# Nanobody variants against flap endonuclease Xni

The target is the 5'-3' exonuclease domain of flap endonuclease Xni from Pseudoalteromonas translucida.

Target sequence: EQKKLVEFWAFAGDKTNDIPGVKGIGTKSAQLLVNNYSSVEDALNDDALSASLRKKLTENMDMYVISKQLVSLRTDINLGFSLKQLRL

Starting nanobody, numbered sequentially rather than by an antibody scheme: QVQLVESGGGVVQPGRSLRLSCAASGFISGVLFEGWYRQAPGKQRELVASILRRGGNINYADSVKGRFTISRDNSKNTMYLQMNSLKPEDTAVYYCATFFKDPEDGEYHLHWGQGTQVTVSS

Predicted starting complex, target first:
């Protein structure tokens, strides 16, 4: 899904396209968040969210927000890269 | 350290216009994104308008499309937000922001101004 792809890149980041992502959240954690939650707000409202992920998200919310905006606004980013290609 | 300074806020009646300015005290290397955000009391800060430095793509929040115009004067190192047809729901503190990659440490930074109050009321 397009929305899941935007969220994945907003979490994981992509240095090639200057998408910072959330510090401490790589591909594996980004896949987990996208697969289990429809939004960062949903993740933060789940008491079962690990303390480590909660801390990373809350401490880096500004970087998540700007990363999501960059992915959403950059039409030159290759959106053909699907969640299937990210090997869940 | 470069500072961002907003100006041009004020109290105006609905339907009127304001022009906000965001002046940088020096050049910021590696700028990727510039924008205006706003925060109303009790609400989260939201993106209002933005310019991608590479390519110059401009985006607006749906709530301001057609009424607000973002622009930049490179000779004055200043970003502007022209706000026309102002509504009471536009009342907020407006912040400019610059997102850049520092060439010295390679880290990403989001730099904020101090904000300027815009109040739209009769």
């Amino acid at each position: 899904e397009q929305k899941k792809l935007v969220e994945f890149w907003a979490f994981a980041g992509d240095k090639t396209n200057d998408i910072p992502g959330v510090k401490g959240i790589g591909t594996k954690s980004a896949q987990l968040l996208v697969n289990n939650y429809s939004s960062v707000e949903d993740a933060l409202n789940d008491d079962a969210l690990s303390a480590s992920l909660r801390k990373k998200l809350t401490e880096n919310m500004d970087m998540y927000v700007i990363s999501k905006q960059l992915v959403s606004l950059r039409t030159d980013i290759n959106l053909g890269f699907s969640l299937k290609q990210l090997r869940l | 350290q470069v500072q961002l300074v907003e100006s041009g806020g004020g109290v105006v009646q609905p339907g009127r216009s304001l022009r906000l300015s965001c002046a940088a005290s020096g050049f910021i290397s590696g700028v990727l994104f510039e924008g205006w955000y706003r925060q109303a009391p009790g609400k989260q800060r939201e993106l209002v308008a933005s310019i991608l430095r590479r390519g110059g793509n401009i985006n607006y929040a749906d709530s301001v499309k057609g009424r607000f115009t973002i622009s930049r004067d490179n000779s004055k190192n200043t970003m502007y937000l022209q706000m026309n047809s102002l509504k009471p729901e536009d009342t907020a503190v407006y912040y400019c922001a610059t997102f850049f990659k520092d060439p010295e440490d390679g880290e990403y930074h989001l730099h904020w101004g101090q904000g300027t109050q815009v109040t739209v009321s009769s």

All structures and outcomes here are computed predictions, not measurements.

## 1. Leu32His + Tyr108Ile

Q: The starting nanobody is the first baseline. Its Leu32 (CDR1) rests against target Asp18, while its Tyr108 (CDR3) hydrogen-bonds to Asp18 and contacts target Pro20. What does Leu32His + Tyr108Ile do?

A: Predicted binding is weaker, so the baseline stays. The variant cannot be placed reliably on the target. Isoleucine lacks tyrosine's hydrogen-bonding hydroxyl, but either swap could be responsible.

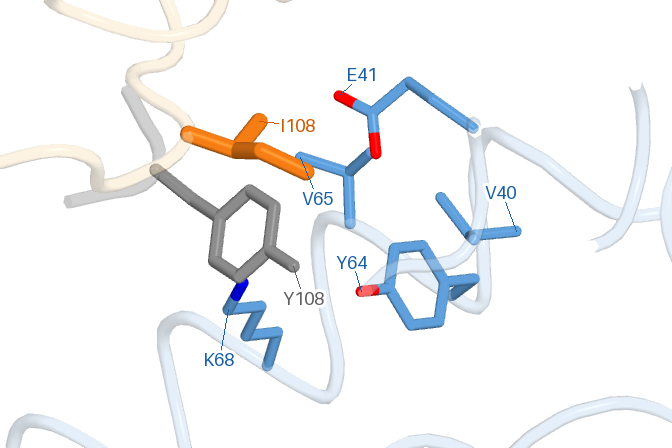
Tyr108Ile, with the old binder overlaid on the new pose, shows the old side chain in gray, the new in orange and target Val40, Glu41, Tyr64, Val65 and Lys68 in blue. The close-ups each come from a single predicted structure, whose polar contacts are dashed; the description keeps to bonds found in a majority of the models.

## 2. Tyr108Arg + Leu110Lys

Q: In CDR3, Tyr108 meets target Asp18 and Pro20, and Leu110 grazes target Asp62 and Met63. How do two positive side chains fare near these aspartates?

A: The pair is predicted to be deleterious and is dropped. No dependable pose emerges; complementary charge may not make up for the lost ring and nonpolar surface.

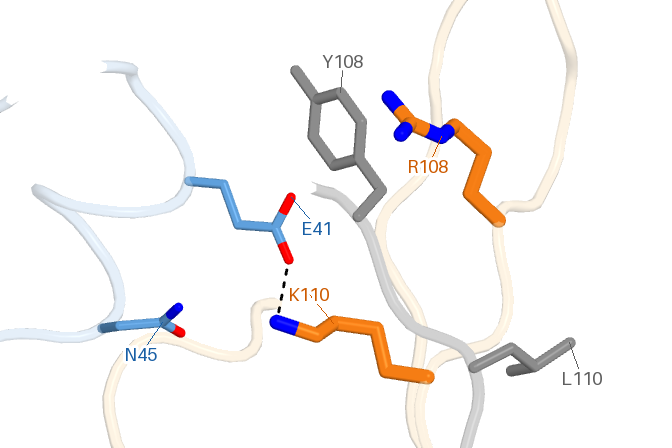
Tyr108Arg + Leu110Lys appears with target Glu41 and Asn45, the old binder overlaid on the new pose.

## 3. Leu32Tyr + Lys101Arg + Tyr108Phe

Q: Binder Leu32, Lys101 (CDR3) and Tyr108 all touch target Asp18, through packing, a salt bridge and a hydrogen bond respectively. What if all three change?

A: The variant is predicted to bind more weakly and is set aside. Its placement is uncertain. Losing the hydroxyl at binder position 108 or crowding position 32 could each contribute.

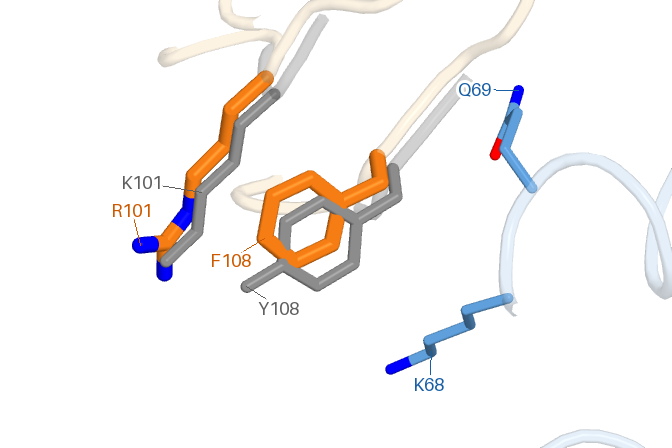
Tyr108Phe + Lys101Arg appears with target Lys68 and Gln69, the old binder overlaid on the new pose.

## 4. Leu32Ile + Leu52Ile

Q: Binder Leu32 lies against target Asp18, and Leu52 (CDR2) against target Leu73. What happens when both become isoleucine?

A: Predicted binding is stronger, and this becomes the baseline. Both isoleucines keep those partners, although binder Lys101 loses its salt bridge to Asp18. Branching nearer the backbone may improve the fit at either site.

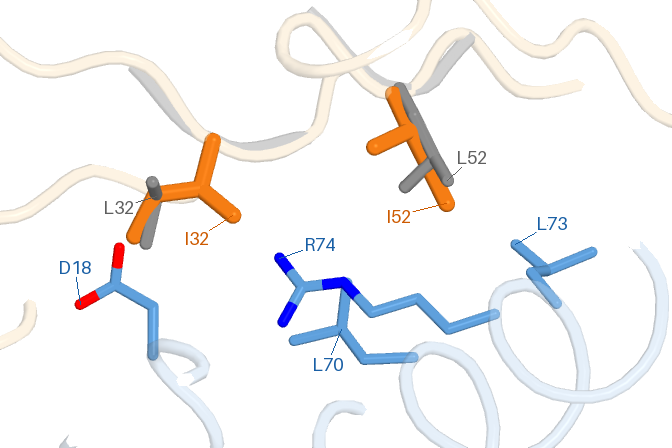
Leu52Ile + Leu32Ile is shown with target Asp18, Leu70, Leu73 and Arg74.

## 5. Phe33Met + Arg54Trp + Asn57Trp

Q: Phe33 (CDR1) sits against target Ile66 and Leu70. In CDR2, Arg54 lies near the like-charged target Arg74, and Asn57 brushes target Leu73. What do a methionine and two tryptophans do here?

A: They are predicted to be strongly deleterious and are discarded. With no reliable pose, the cause is open: the hydrophobic helix face may need phenylalanine's ring, or the tryptophans may be too bulky.

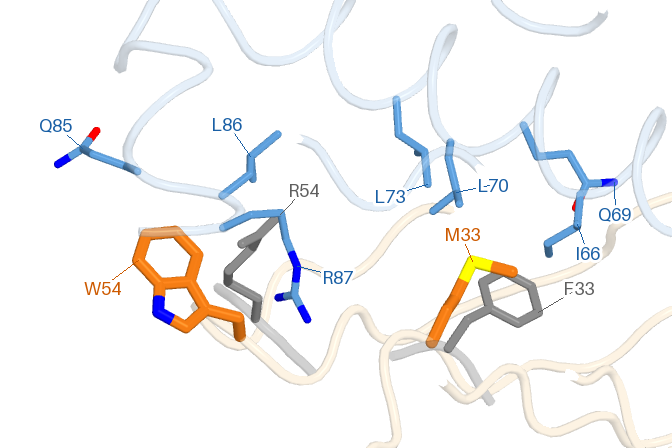
Arg54Trp + Phe33Met is shown with target Ile66, Gln69, Leu70, Leu73, Gln85, Leu86 and Arg87.

## 6. Arg54Glu + Asn59Glu + Tyr108Val

Q: Binder Arg54 neighbors target Arg74, Asn59 (CDR2) contacts target Leu73, and binder Tyr108 covers target Lys15, Asp18 and Pro20. How do two glutamates and a valine compare?

A: Predicted binding is far weaker, and the baseline holds. The variant finds no convincing placement. Valine gives up the hydrogen bond to Asp18, and added negative charge may suit this aspartate-bearing surface poorly.

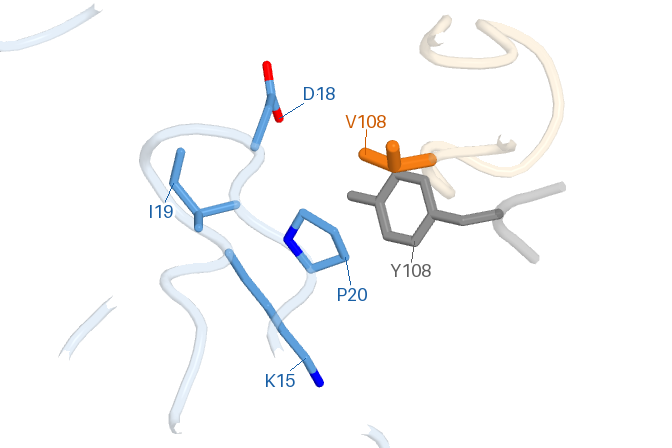
Tyr108Val is shown with target Lys15, Asp18, Ile19 and Pro20.

## 7. Val31Ile

Q: Val31 (CDR1) has no consistent contact with the target. Does one extra carbon matter?

A: The swap is predicted to be beneficial and joins the baseline. Ile31 also lacks a regular partner, but binder Arg54 gains a salt bridge to target Asp18, and binder Leu110 settles against target Asp62. The effect is presumably indirect.

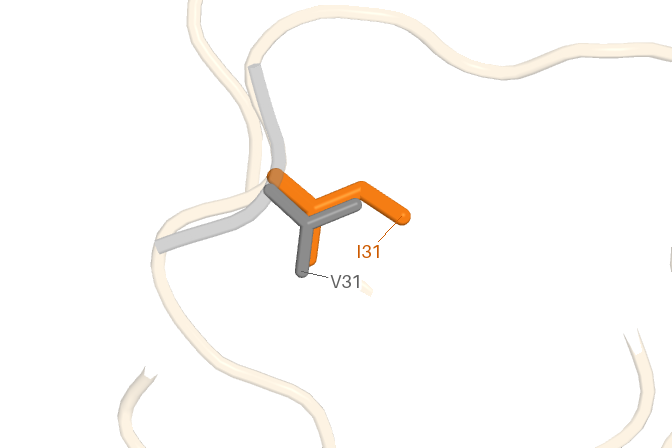
Val31Ile is shown with no target residue close enough to draw.

## 8. Asn57Val + Phe99Leu

Q: Binder Asn57 skims target Leu73 and Thr75, while Phe99 (CDR3) contacts target Pro20, Met63, Ile66 and Leu70. What follows from swapping in valine and leucine?

A: This variant is predicted to bind more tightly and becomes the baseline. Val57 reaches target Ile77, and Leu99 retains Pro20 and Met63. Binder Leu110 picks up target Ile66, while binder Arg54 loses its salt bridge. The new hydrophobic contacts may outweigh the losses, though neither swap is tested alone.

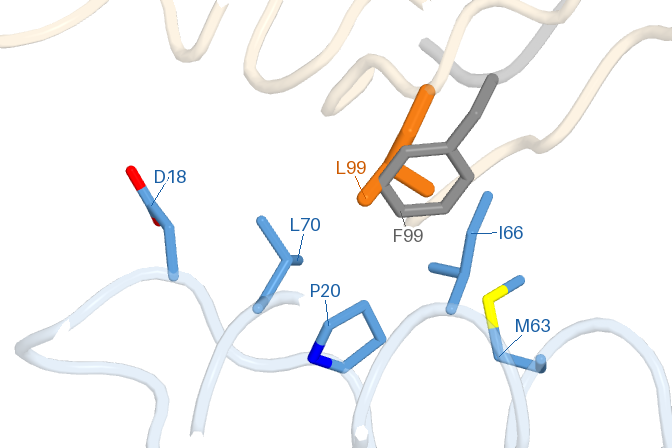
Phe99Leu is shown with target Asp18, Pro20, Met63, Ile66 and Leu70.

## 9. Tyr108Trp

Q: Binder Tyr108 lies across target Lys15, Asp18 and Pro20, hydrogen-bonding to Asp18. What does a larger ring do?

A: The swap is predicted to be neutral and is not kept. Trp108 contacts target Asp18, Ile19 and Pro20 without the hydrogen bond. Binder Arg54 again bridges to Asp18, binder Ile52 gains target Ile77, and binder Phe33 loses target Ile66. The hydrogen bond seems replaceable when other contacts compensate.

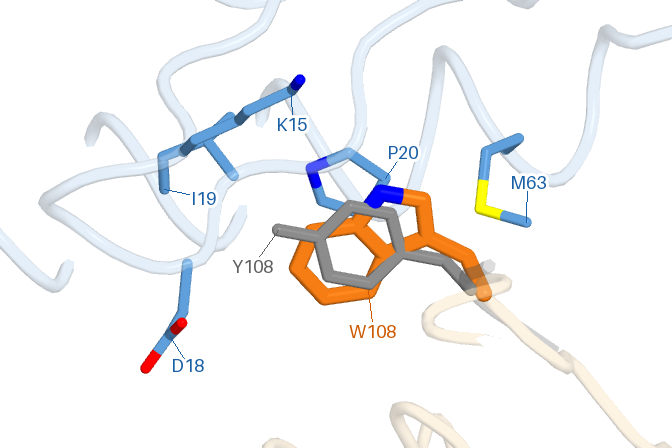
Tyr108Trp is shown with target Lys15, Asp18, Ile19, Pro20 and Met63.

## 10. Ile31Val + Asp105Thr

Q: Neither binder Ile31 nor Asp105 (CDR3) touches the target consistently. What if the first reverts and the second loses its charge?

A: Predicted binding is about the same, so the baseline stands. Both positions still lack partners, while framework Tyr37 gains target Ile66 and binder Lys101 bridges to target Asp18. The contacts do not explain why undoing an earlier gain shows no cost here.

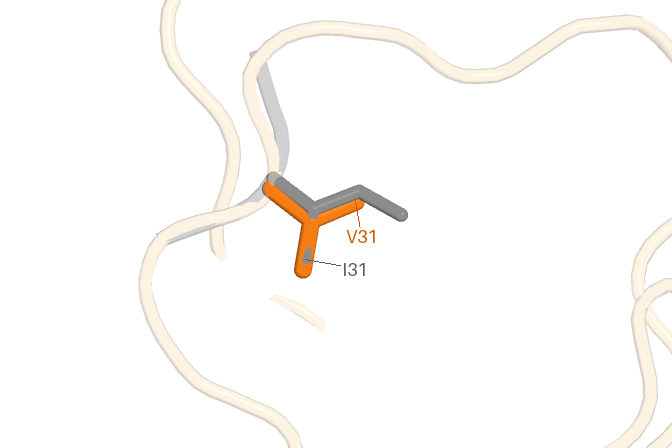
Ile31Val is shown with no target residue near enough to draw.

## 11. Ile32Gly + Phe33Leu

Q: In CDR1, Ile32 touches target Asp18, and Phe33 leans on target Ile66 and Leu70. How do smaller residues fare?

A: The variant is predicted to bind far more weakly and is dropped. Its pose is unresolved. Glycine removes a side chain and may loosen the loop, while leucine may cover the helix less well than phenylalanine.

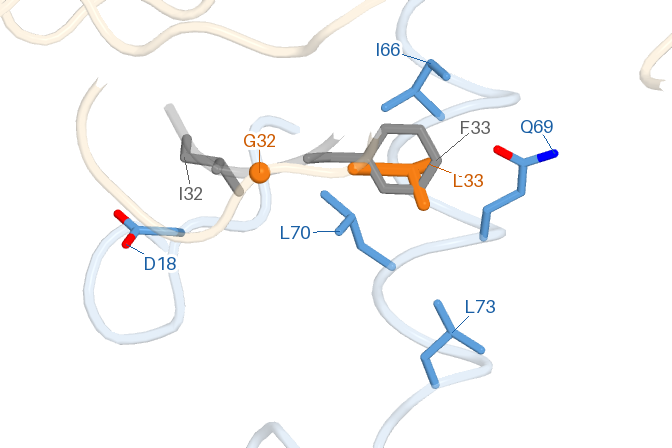
Phe33Leu + Ile32Gly is shown with target Asp18, Ile66, Gln69, Leu70 and Leu73.

## 12. Ile32Leu + Arg53Ser

Q: Binder Ile32 contacts target Asp18, whereas Arg53 (CDR2) has no regular partner. What comes of restoring leucine and introducing serine?

A: The pair is predicted to be neutral, leaving the baseline unchanged. Leu32 still meets Asp18, binder Tyr37 gains target Ile66, and binder Arg54 touches target Asn17 and bridges to Asp18. Position 32 appears to accept either isomer.

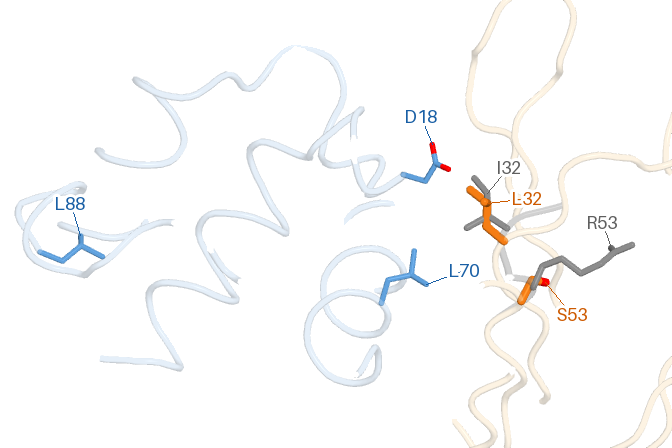
Ile32Leu + Arg53Ser is shown with target Asp18, Leu70 and Leu88.

## 13. Val57Pro + Phe100Arg + His109Tyr

Q: Binder Val57 rests on target Ile77, while Phe100 and His109 (CDR3) make no lasting target contact. What do these three swaps do together?

A: Predicted binding is stronger, and all three enter the baseline. Pro57 only brushes target Leu73 and Thr75, Arg100 and Tyr109 find no steady partners, and binder Lys101 regains its salt bridge to target Asp18. Altered loop shape may contribute, since that bridge also returns in neutral variant 10.

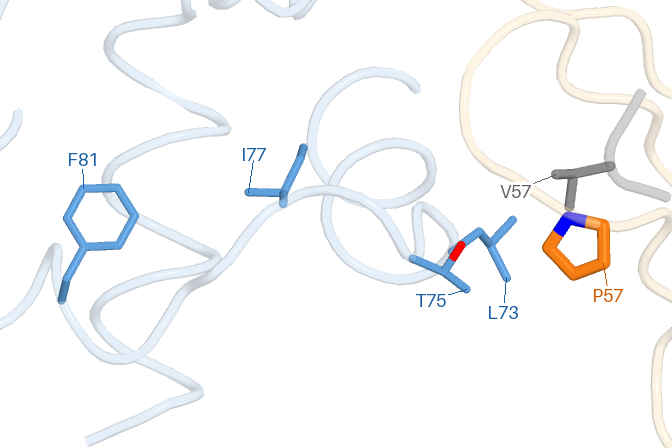
Val57Pro is shown with target Leu73, Thr75, Ile77 and Phe81.

## 14. Gly56Phe

Q: Gly56 (CDR2) makes only glancing contact with target Leu73. What does adding an aromatic ring do?

A: Predicted binding hardly changes, and glycine stays. Phe56 grazes target Ile77 and Phe81, and framework Trp112 gains contact with target Asp62. The ring probably buries too little surface to matter.

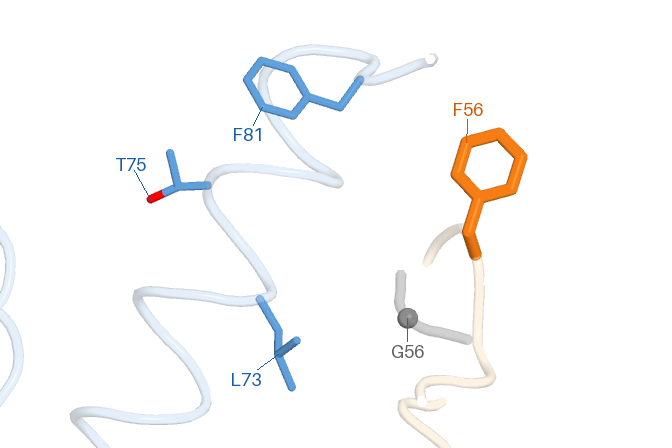
Gly56Phe is shown with target Leu73, Thr75 and Phe81.

## 15. Ser50Ile

Q: Ser50 (CDR2) just reaches target Leu73. How does a larger, hydrophobic side chain compare?

A: Predicted binding is probably weaker, so serine stays. Ile50 does nestle against Leu73. Binder Gly55 gains a backbone hydrogen bond to target Asp76, and binder Pro57 and Trp112 meet target Thr75 and Asp62 respectively. These added contacts do not explain the result.

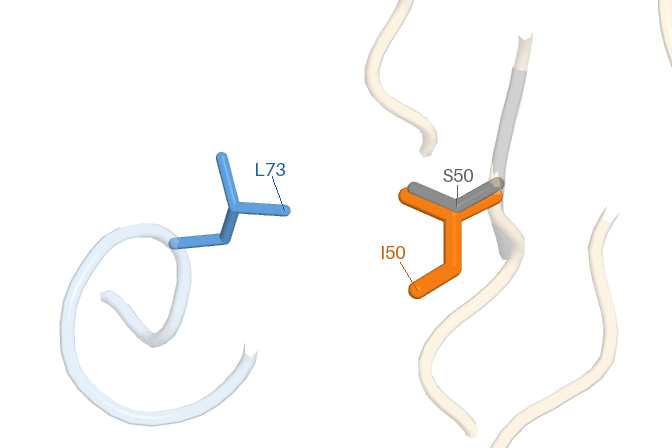
Ser50Ile is shown with target Leu73.

## The final design and what the target wants

Variant 13 is the best overall and is predicted to bind far more tightly than the start, with moderate confidence in its modelled interface. It carries Val31Ile + Leu32Ile + Leu52Ile + Asn57Pro + Phe99Leu + Phe100Arg + His109Tyr.

Final sequence: QVQLVESGGGVVQPGRSLRLSCAASGFISGIIFEGWYRQAPGKQRELVASIIRRGGPINYADSVKGRFTISRDNSKNTMYLQMNSLKPEDTAVYYCATLRKDPEDGEYYLHWGQGTQVTVSS

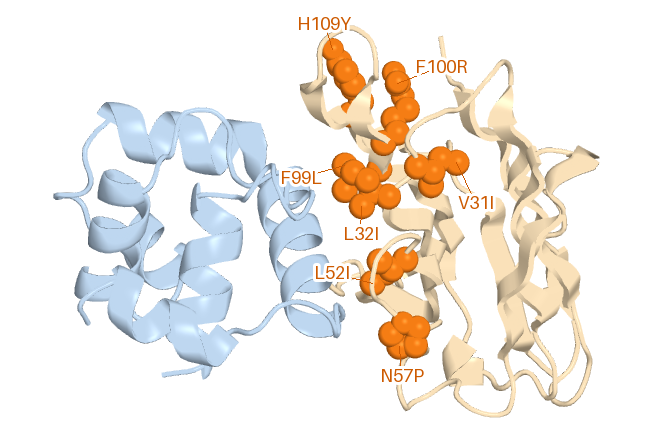
The final complex shows the target in pale blue, the binder in pale orange and side chains that differ from the start as orange spheres.

The predictions favor hydrophobic cover for the target's helical Met63, Ile66, Leu70 and Leu73, supplied by binder Ile32, Phe33, Ile52, Leu99 and Leu110. Binder Asn59 also meets Leu73. From the framework, Tyr37 hydrogen-bonds to target Gln69, Leu47 lies against that glutamine, and Trp112 hydrogen-bonds to target Asp62.

At the target loop around Asp18 and Pro20, they favor tyrosine or tryptophan at binder position 108, with positive side chains nearby. In the final model, binder Lys101 and Arg54 both form salt bridges to Asp18, although these come and go between variants. Binder Arg54 and Gly55 also make backbone-mediated hydrogen bonds with target Arg74 and Thr75 respectively.

The predictions disfavor combinations that put other tested residues at binder position 108, replace Phe33, move position 32 away from leucine or isoleucine, or load CDR2 with tryptophans or glutamates. These swaps come in groups, so individual blame is uncertain. Extra contacts alone do not ensure stronger predicted binding, while a residue with no steady contact, such as binder Ile31, can still help.